# Antibody design against a Eubacteriales winged helix-turn-helix domain-containing protein

Target sequence: MWGIELHTNSEISLARQIFLSLRKRILTGEILPGEPLPSTRELAKGLGTSRNTVCDAYDMLLTEGFIISRQGAPSRVAEGLHMIPGSTGSTQNTEKPSP

Starting Fv, numbered sequentially along each chain (H: heavy, L: light; target residues carry no prefix): VH: QVQLVQSGAEVKKPGASVKVSCKASGYTFTDYDISWVRQAPGQGLEWMGVIYTGGDTDYAQKLQGRVTMTTDTSTSTAYMELRSLRSDDTAVYYCARADDFGDDVWGQGTTVTVSS VL: DIQMTQSPSSLSASVGDRVTITCRASEDIVDFLSWYQQKPGKAPKLLIYAASSLQTGVPSRFSGSGSGTDFTLTISSLQPEDFATYYCQQDEYKATFGQGTKLEIK

Modelled complex:
């Protein structure tokens, strides 16, 4: 699927593990701007987790500005990430990439 | 315009197989999952399964072992094959474009009649 | 398998009425529920996704509510073109449809 490994005995929630893994792949360019993410159903099946867990991770990515989502289309890596000067990708939950 | 166009009606005998095609146009085929739904005469909708963009599938439990869903990305076409047909497989078969926001585009339906 | 039970199975109402259709899941499906409208001889049409989100192009008289196991589709002022059968569908895990609710206009 995306090479995401989940650890059920971790202090970090499954949703946050998915979020951190996908964020890392976005920031390293492994998932390019404009590239679609799998449906939450597909990723949940591939990871052996609930659809709601994947949805929570996608919501974190959306809130942090790493993906965009619109009705009737797959979620995609945000287009402006490579064009946002001064964005570091360092990871306090309160910091977001700027447009 | 976004559309899904299905293959024509089929008449089959019990024990045979049927393969219904669903050709997509007007959108990037590999961006969306394809679900298959059937409806027996006078009955409700029955989910059959989904084929994901990555090629994996989920099938309804009652159809597991009899159904195969595939895609051909070079022709933007999804296929559903149902084997070992029985008379209660008589139905209209629909394909639909699926994502996290429901099945928003549907094919016109393919009538499959299974009779001796 | 997650079973979806709709009620009522049919109902008659007049133009202008408020109509409510309910759907109950056999287990918690969070908000992974859609509502579809189907007219005779036609493919289903998506009305509501994620329990309460209105699909583009669907009139605002349609609304959805609920979470967990109990969900409701409401038509606030019934129109003649709303004569149809309505289905709920969960897609939390291996989608399943409700049995349908046939809405007849008096």
């Amino acid at each position: 699927m995306w090479g995401i490994e989940l650890h059920t005995n971790s202090e970090i929630s499954l949703a946050r593990q998915i979020f951190l893994s996908l964020r890392k792949r976005i920031l390293t360019g492994e998932i390019l701007p404009g590239e679609p993410l799998p449906s939450t159903r597909e990723l949940a099946k591939g990871l052996g987790t609930s659809r709601n867990t994947v949805c929570d991770a996608y919501d974190m990515l959306l809130t942090e500005g790493f993906i965009i989502s619109r009705q009737g289309a797959p979620s995609r890596v945000a287009e402006g990430l490579h064009m946002i000067p001064g964005s570091t990708g360092s990871t306090q939950n309160t910091e977001k990439p700027s447009p | 315009q976004v559309q899904l166009v299905q293959s024509g009606a089929e008449v089959k005998k019990p024990g045979a197989s049927v393969k219904v095609s669903c050709k997509a146009s007007g959108y990037t085929f590999t961006d969306y999952d394809i679900s298959w739904v059937r409806q027996a005469p006078g009955q409700g909708l029955e989910w059959m399964g989904v084929i994901y963009t990555g090629g994996d599938t989920d099938y309804a439990q009652k159809l597991q072992g009899r159904v195969t869903m595939t895609t051909d990305t070079s022709t933007s076409t999804a296929y559903m094959e149902l084997r070992s047909l029985r008379s209660d497989d008589t139905a209209v078969y629909y394909c639909a474009r699926a994502d996290d926001f429901g099945d928003d585009v549907w094919g016109q339906g393919t009538t499959v009649t299974v009779s001796s | 398998d997650i079973q979806m039970t709709q009620s009522p199975s049919s109902l008659s109402a007049s133009v202008g009425d408020r109509v409510t259709i309910t759907c109950r899941a056999s287990e918690d499906i969070v908000d992974f529920l859609s509502w579809y409208q189907q007219k005779p001889g036609k493919a289903p049409k998506l009305l509501i996704y994620a329990a309460s989100s209105l699909q583009t192009g669907v009139p605002s008289r349609f609304s959805g509510s609920g979470s967990g196991t109990d969900f409701t589709l409401t038509i606030s002022s019934l129109q003649p073109e709303d004569f149809a059968t309505y289905y709920c569908q969960q897609d939390e895990y291996k989608a399943t449809f409700g049995q349908g609710t046939k809405l007849e206009i008096k």

All structures and effects described here come from computational prediction, not from measurement.

## Around R41, E42 and K45

Round 1 tests H:Y52H in CDR-H2, where the tyrosine lies against R41, E42 and K45 on a target helix. Predicted binding is sharply reduced. Histidine reaches only R41 and E42, while H:T53 and H:G54 lose their hydrogen bonds to E42 and H:D56 leaves K45. The smaller, more polar ring probably supports this loop less well.

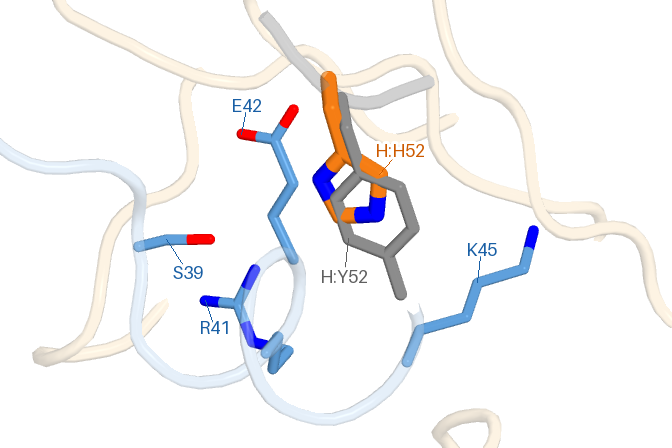
H:Y52H beside R41, E42 and K45, with the old side chain gray, the new one orange and target residues blue. Each close-up shows one of several predicted models, with close polar atoms joined by dashes; only those that persist from model to model count as bonds in the text.

Round 2 pairs H:Y52E/H:D56Y, replacing the same tyrosine and an aspartate that rests on K45. Predicted affinity is far lower. The variant cannot be placed reliably on the target, so its contacts offer no explanation, and neither mutation can be blamed alone.

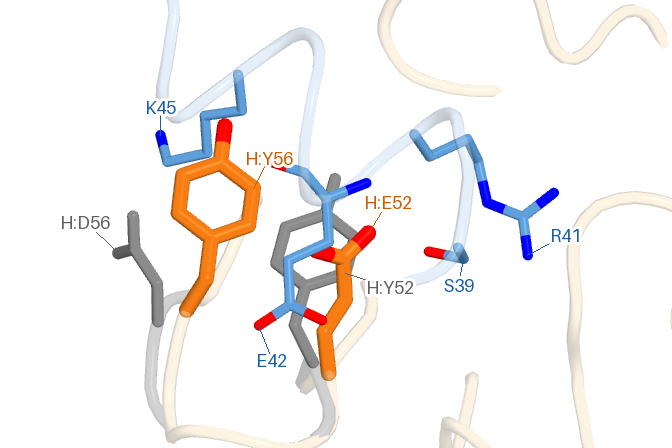
H:Y52E/H:D56Y overlaid on the earlier design's pose, near R41, E42 and K45.

Round 3 makes L:D91V in CDR-L3, where aspartate forms salt bridges with R41 and R51. The mutation is predicted to diminish binding. Valine keeps the backbone hydrogen bond to R51 but cannot pair with either arginine, and H:D33 also loses its bridge to R41. A well-placed negative charge appears to matter here.

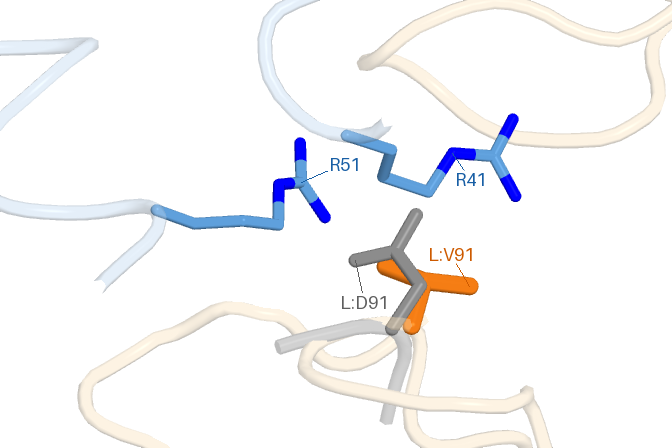
L:D91V with R41 and R51.

Round 4 tries H:D33G in CDR-H1. This aspartate hydrogen-bonds to S39 and pairs with R41, though it sits near the like-charged E42. Predicted binding is reduced. Glycine makes no lasting contact, and the K45 salt bridge shifts from H:D58 to H:D56. The lost polar contacts seem to outweigh any relief from repulsion.

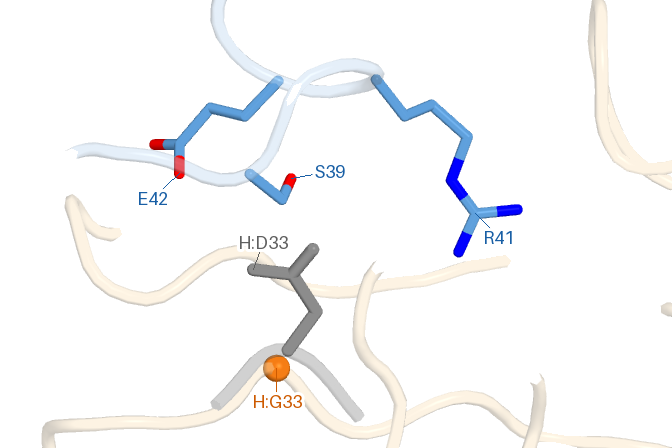
H:D33G with S39, R41 and E42.

Round 5 introduces H:G54N in CDR-H2, where glycine bonds to E42 through its backbone. Predicted binding is improved. Asparagine both hydrogen-bonds to E42 and packs against it, and H:T53 adds a backbone bond to the same residue. A neutral amide likely suits this spot because it can donate to the carboxylate without repelling it. H:G54N is carried forward.

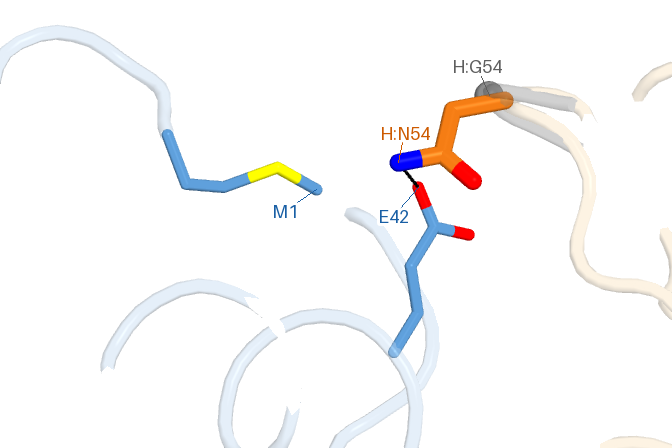
H:G54N with M1 and E42.

## The R51 helix and the heavy-chain loops

Round 6 places L:F32D in CDR-L1, whose phenylalanine covers R51, N52 and C55 on another helix. Against the best design so far, predicted affinity is much lower. Aspartate only grazes R51 and N52, and H:F101 loses contact with R70. A nearby arginine is apparently not reason enough to trade a broad ring for a short acid.

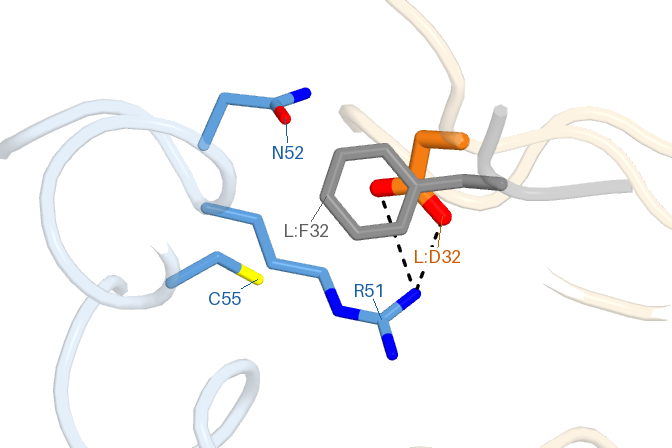
L:F32D with R51, N52 and C55.

Round 7 combines H:D33E/H:D104L. At this stage H:D33 bonds to S39 but no longer bridges to R41, while H:D104 in CDR-H3 just brushes G72. Predicted binding is essentially unchanged. Glutamate keeps the S39 bond and reaches R41, and leucine makes no stable contact. H:R97 gains a bond to G72 and H:D31 reaches P36, but H:N54 trades its side-chain contacts with E42 for a backbone bond. Gains and losses may cancel, and the pair is set aside.

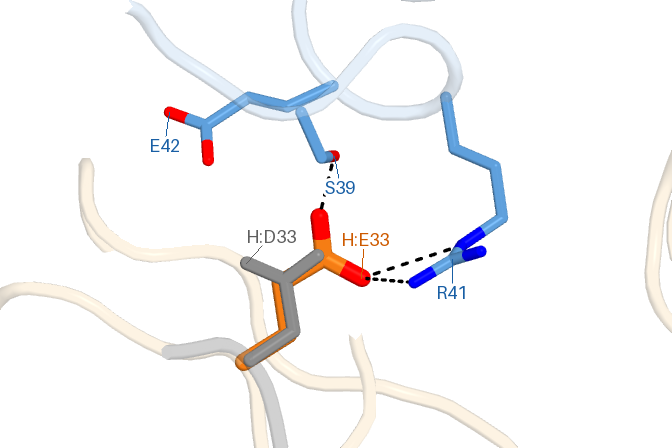
H:D33E with S39, R41 and E42.

Round 8 tests H:Y52F/L:T56Y, changing the ring against R41, E42 and K45 and a CDR-L2 threonine that hydrogen-bonds to Q71. Predicted affinity stays about level, and neither is kept. Phenylalanine preserves all three packing contacts, while the new tyrosine scarcely meets Q71. Taken with round 1, this suggests that H:Y52 contributes through its six-membered ring more than its hydroxyl.

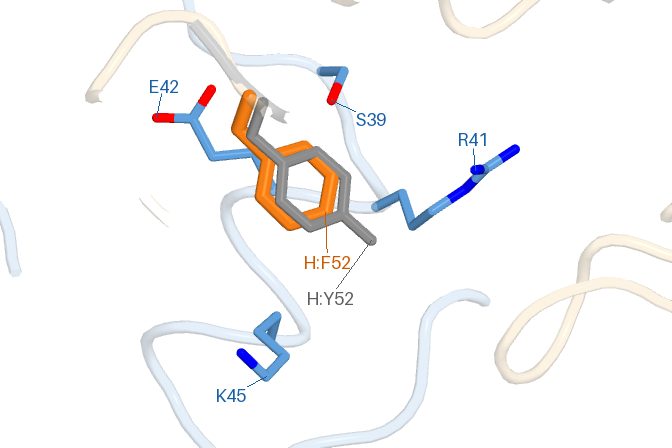
H:Y52F with R41, E42 and K45.

## The edges of the interface

Round 9 makes H:D31W in CDR-H1, where aspartate touches P74 and forms a salt bridge with R76. The mutation is predicted to boost binding. Tryptophan gives up the charge pair but spreads across P36, P74 and R76. Proline rings and arginine's flat end both pack well against aromatics, which probably repays the loss. H:D31W joins H:G54N in the best design so far.

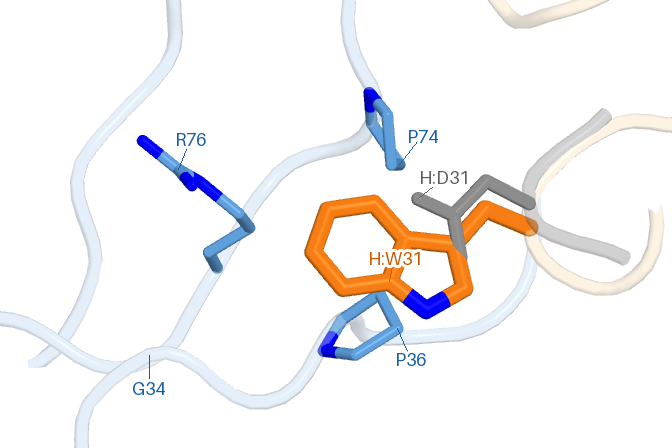
H:D31W with P36, P74 and R76.

Round 10 tries H:D58V in CDR-H2, replacing an aspartate that both packs against K45 and pairs with its charge. Predicted affinity is lower. Valine still touches the lysine, but the salt bridge goes, as does the backbone bond from H:T57. Nonpolar contact alone seems insufficient here.

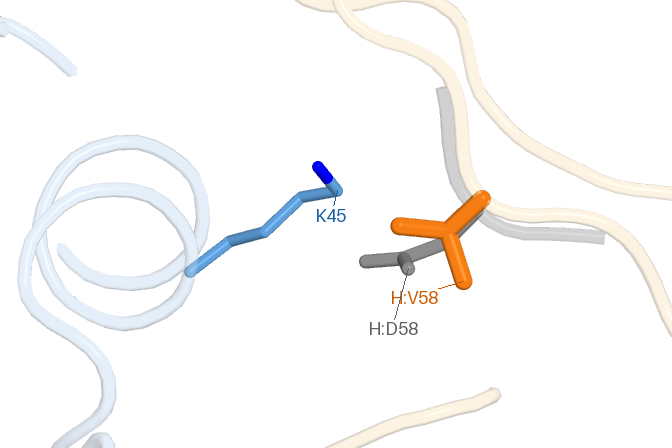
H:D58V with K45.

Round 11 introduces L:Y93V at a CDR-L3 position with no consistent target contact. Predicted binding is about the same. Valine makes only marginal contact with R41, and L:Y49 gains a hydrogen bond to Q71. The position appears peripheral, and the tyrosine stays.

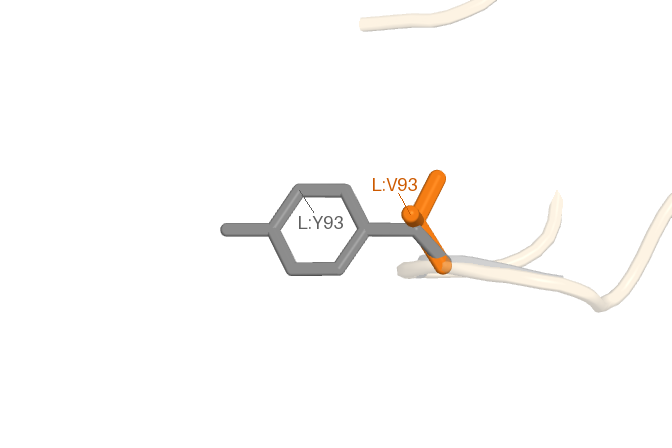
L:Y93V, with no target residue near enough to draw.

## CDR-H1 and the light chain

Round 12 pairs H:Y32M/H:D33Y. The original tyrosine lies along G72, A73 and P74 and bonds to the G72 backbone, while the aspartate bonds to S39. Predicted binding is greatly reduced. Methionine touches only G72, and the new tyrosine packs on S39 and hydrogen-bonds to R41. H:W31 also loses P36, and H:N54 loses E42. The disturbance seems to spread through both loops, though the two mutations cannot be separated.

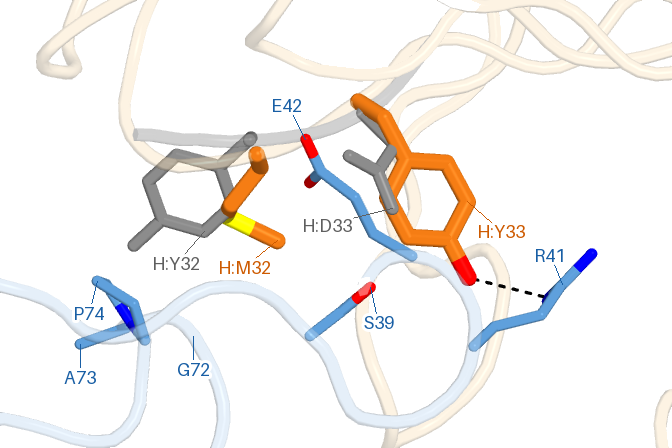
H:Y32M/H:D33Y with S39, R41, E42 and G72 to P74.

Round 13 combines L:F32E/L:D91I, replacing the ring over R51, N52 and C55 and the acid that bridges R41 and R51. The pair is predicted to diminish binding severely. Glutamate forms its own salt bridge with R51 and isoleucine packs there, but their contacts with R41, N52 and C55 vanish. In line with rounds 3 and 6, the acid and the nonpolar group do not appear interchangeable.

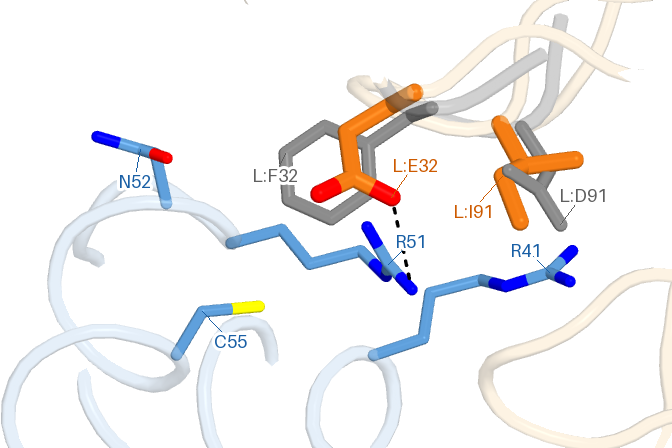
L:F32E/L:D91I with R41, R51, N52 and C55.

Round 14 tests L:V30N in CDR-L1, where valine rests against N52. Predicted affinity barely moves. Asparagine makes the same contact without adding a hydrogen bond, so polarity seems to matter little here. Valine is retained.

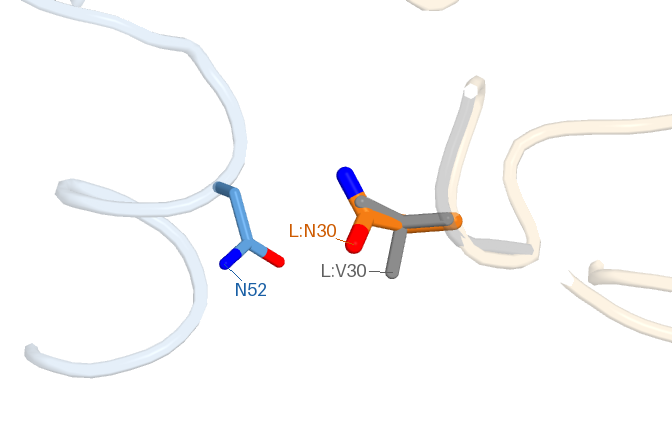
L:V30N with N52.

## CDR-H3 and its neighbors

Round 15 makes H:F101L/L:D91E, changing a phenylalanine against Q71 and the aspartate paired with both arginines. Predicted binding is reduced. Leucine still packs on Q71, whereas glutamate keeps the R41 salt bridge but loses the one to R51. The longer acid may fit less well, although the leucine could share the cost.

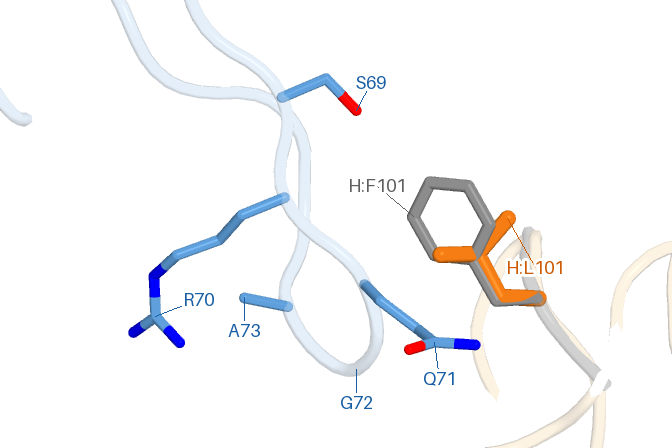
H:F101L beside the loop from S69 to A73.

Round 16 tries H:D100G. This aspartate packs against S39 and T40, hydrogen-bonds to the backbone and side chain of T40, and forms a salt bridge with R51. Predicted affinity falls steeply. Only a backbone bond to R51 survives, and H:F101 slips off Q71. The carboxylate probably anchors CDR-H3 at the start of the T40 helix, a natural site for a negative charge.

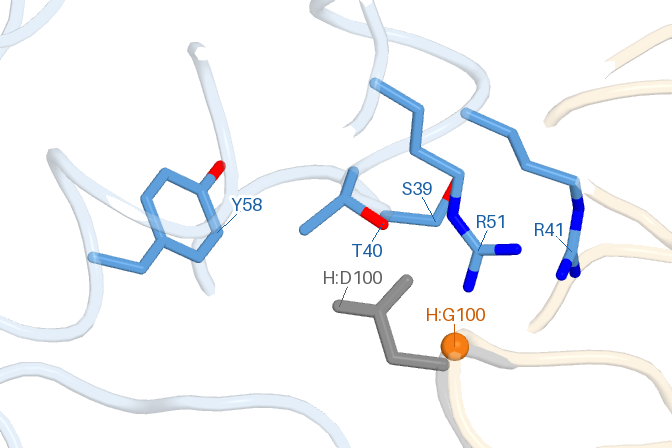
H:D100G with S39, T40, R41 and R51.

Round 17 introduces H:D99S/H:F101S, replacing an aspartate that lightly touches R41, G72 and A73 and the phenylalanine against Q71. Predicted binding is improved. H:S99 remains marginal, but H:S101 hydrogen-bonds to the G72 backbone. Q71 gains bonds to L:Y49 and the L:L54 backbone while losing one to L:Q55. Smaller polar side chains may let this target loop settle against the binder, though neither mutation can be credited alone. Both are kept.

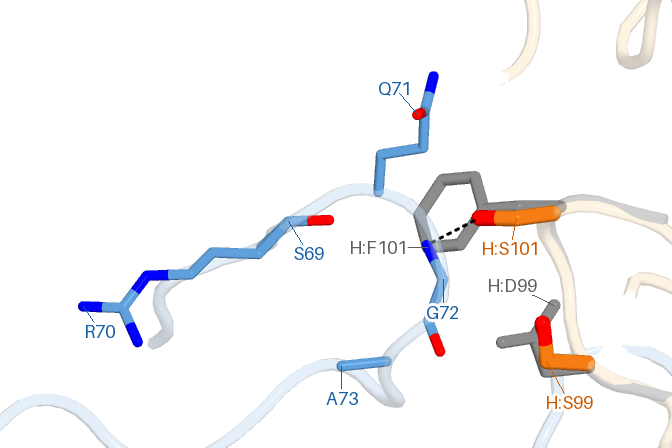
H:D99S/H:F101S beside the loop from S69 to A73.

## What the target favors

The best design overall carries H:D31W/H:G54N/H:D99S/H:F101S. Its predicted affinity is far higher than that of the starting design, and its interface is modelled with confidence.

Final sequence: VH: QVQLVQSGAEVKKPGASVKVSCKASGYTFTWYDISWVRQAPGQGLEWMGVIYTNGDTDYAQKLQGRVTMTTDTSTSTAYMELRSLRSDDTAVYYCARASDSGDDVWGQGTTVTVSS VL: DIQMTQSPSSLSASVGDRVTITCRASEDIVDFLSWYQQKPGKAPKLLIYAASSLQTGVPSRFSGSGSGTDFTLTISSLQPEDFATYYCQQDEYKATFGQGTKLEIK

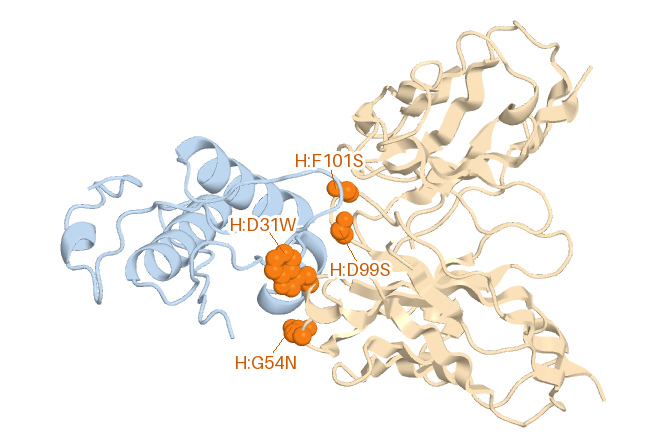
The final complex, with the target pale blue, the binder pale orange and the mutated side chains as orange spheres.

The predictions favor acids at specific sites: H:D100 at T40 and R51, L:D91 at R51 and beside R41, H:D58 at K45, and H:D33 at S39, where glutamate also appears tolerated. They favor aromatic rings over the broader surfaces: H:W31 on P36, P74 and R76, tyrosine or phenylalanine at H:52 across R41, E42 and K45, and L:F32 on R51, N52 and C55. H:Y32 along G72 to P74 probably belongs with these, although it is never changed alone.

Neutral hydrogen-bonding side chains are preferred at H:54, facing E42, and as a serine pair at H:99 and H:101 near G72. L:30 and L:93 show some latitude.

The changes to avoid, by these predictions, are replacing the anchoring acids with glycine or nonpolar residues, putting histidine at H:52, and trading the rings at H:52 or L:32 for acids merely because the target nearby is positively charged.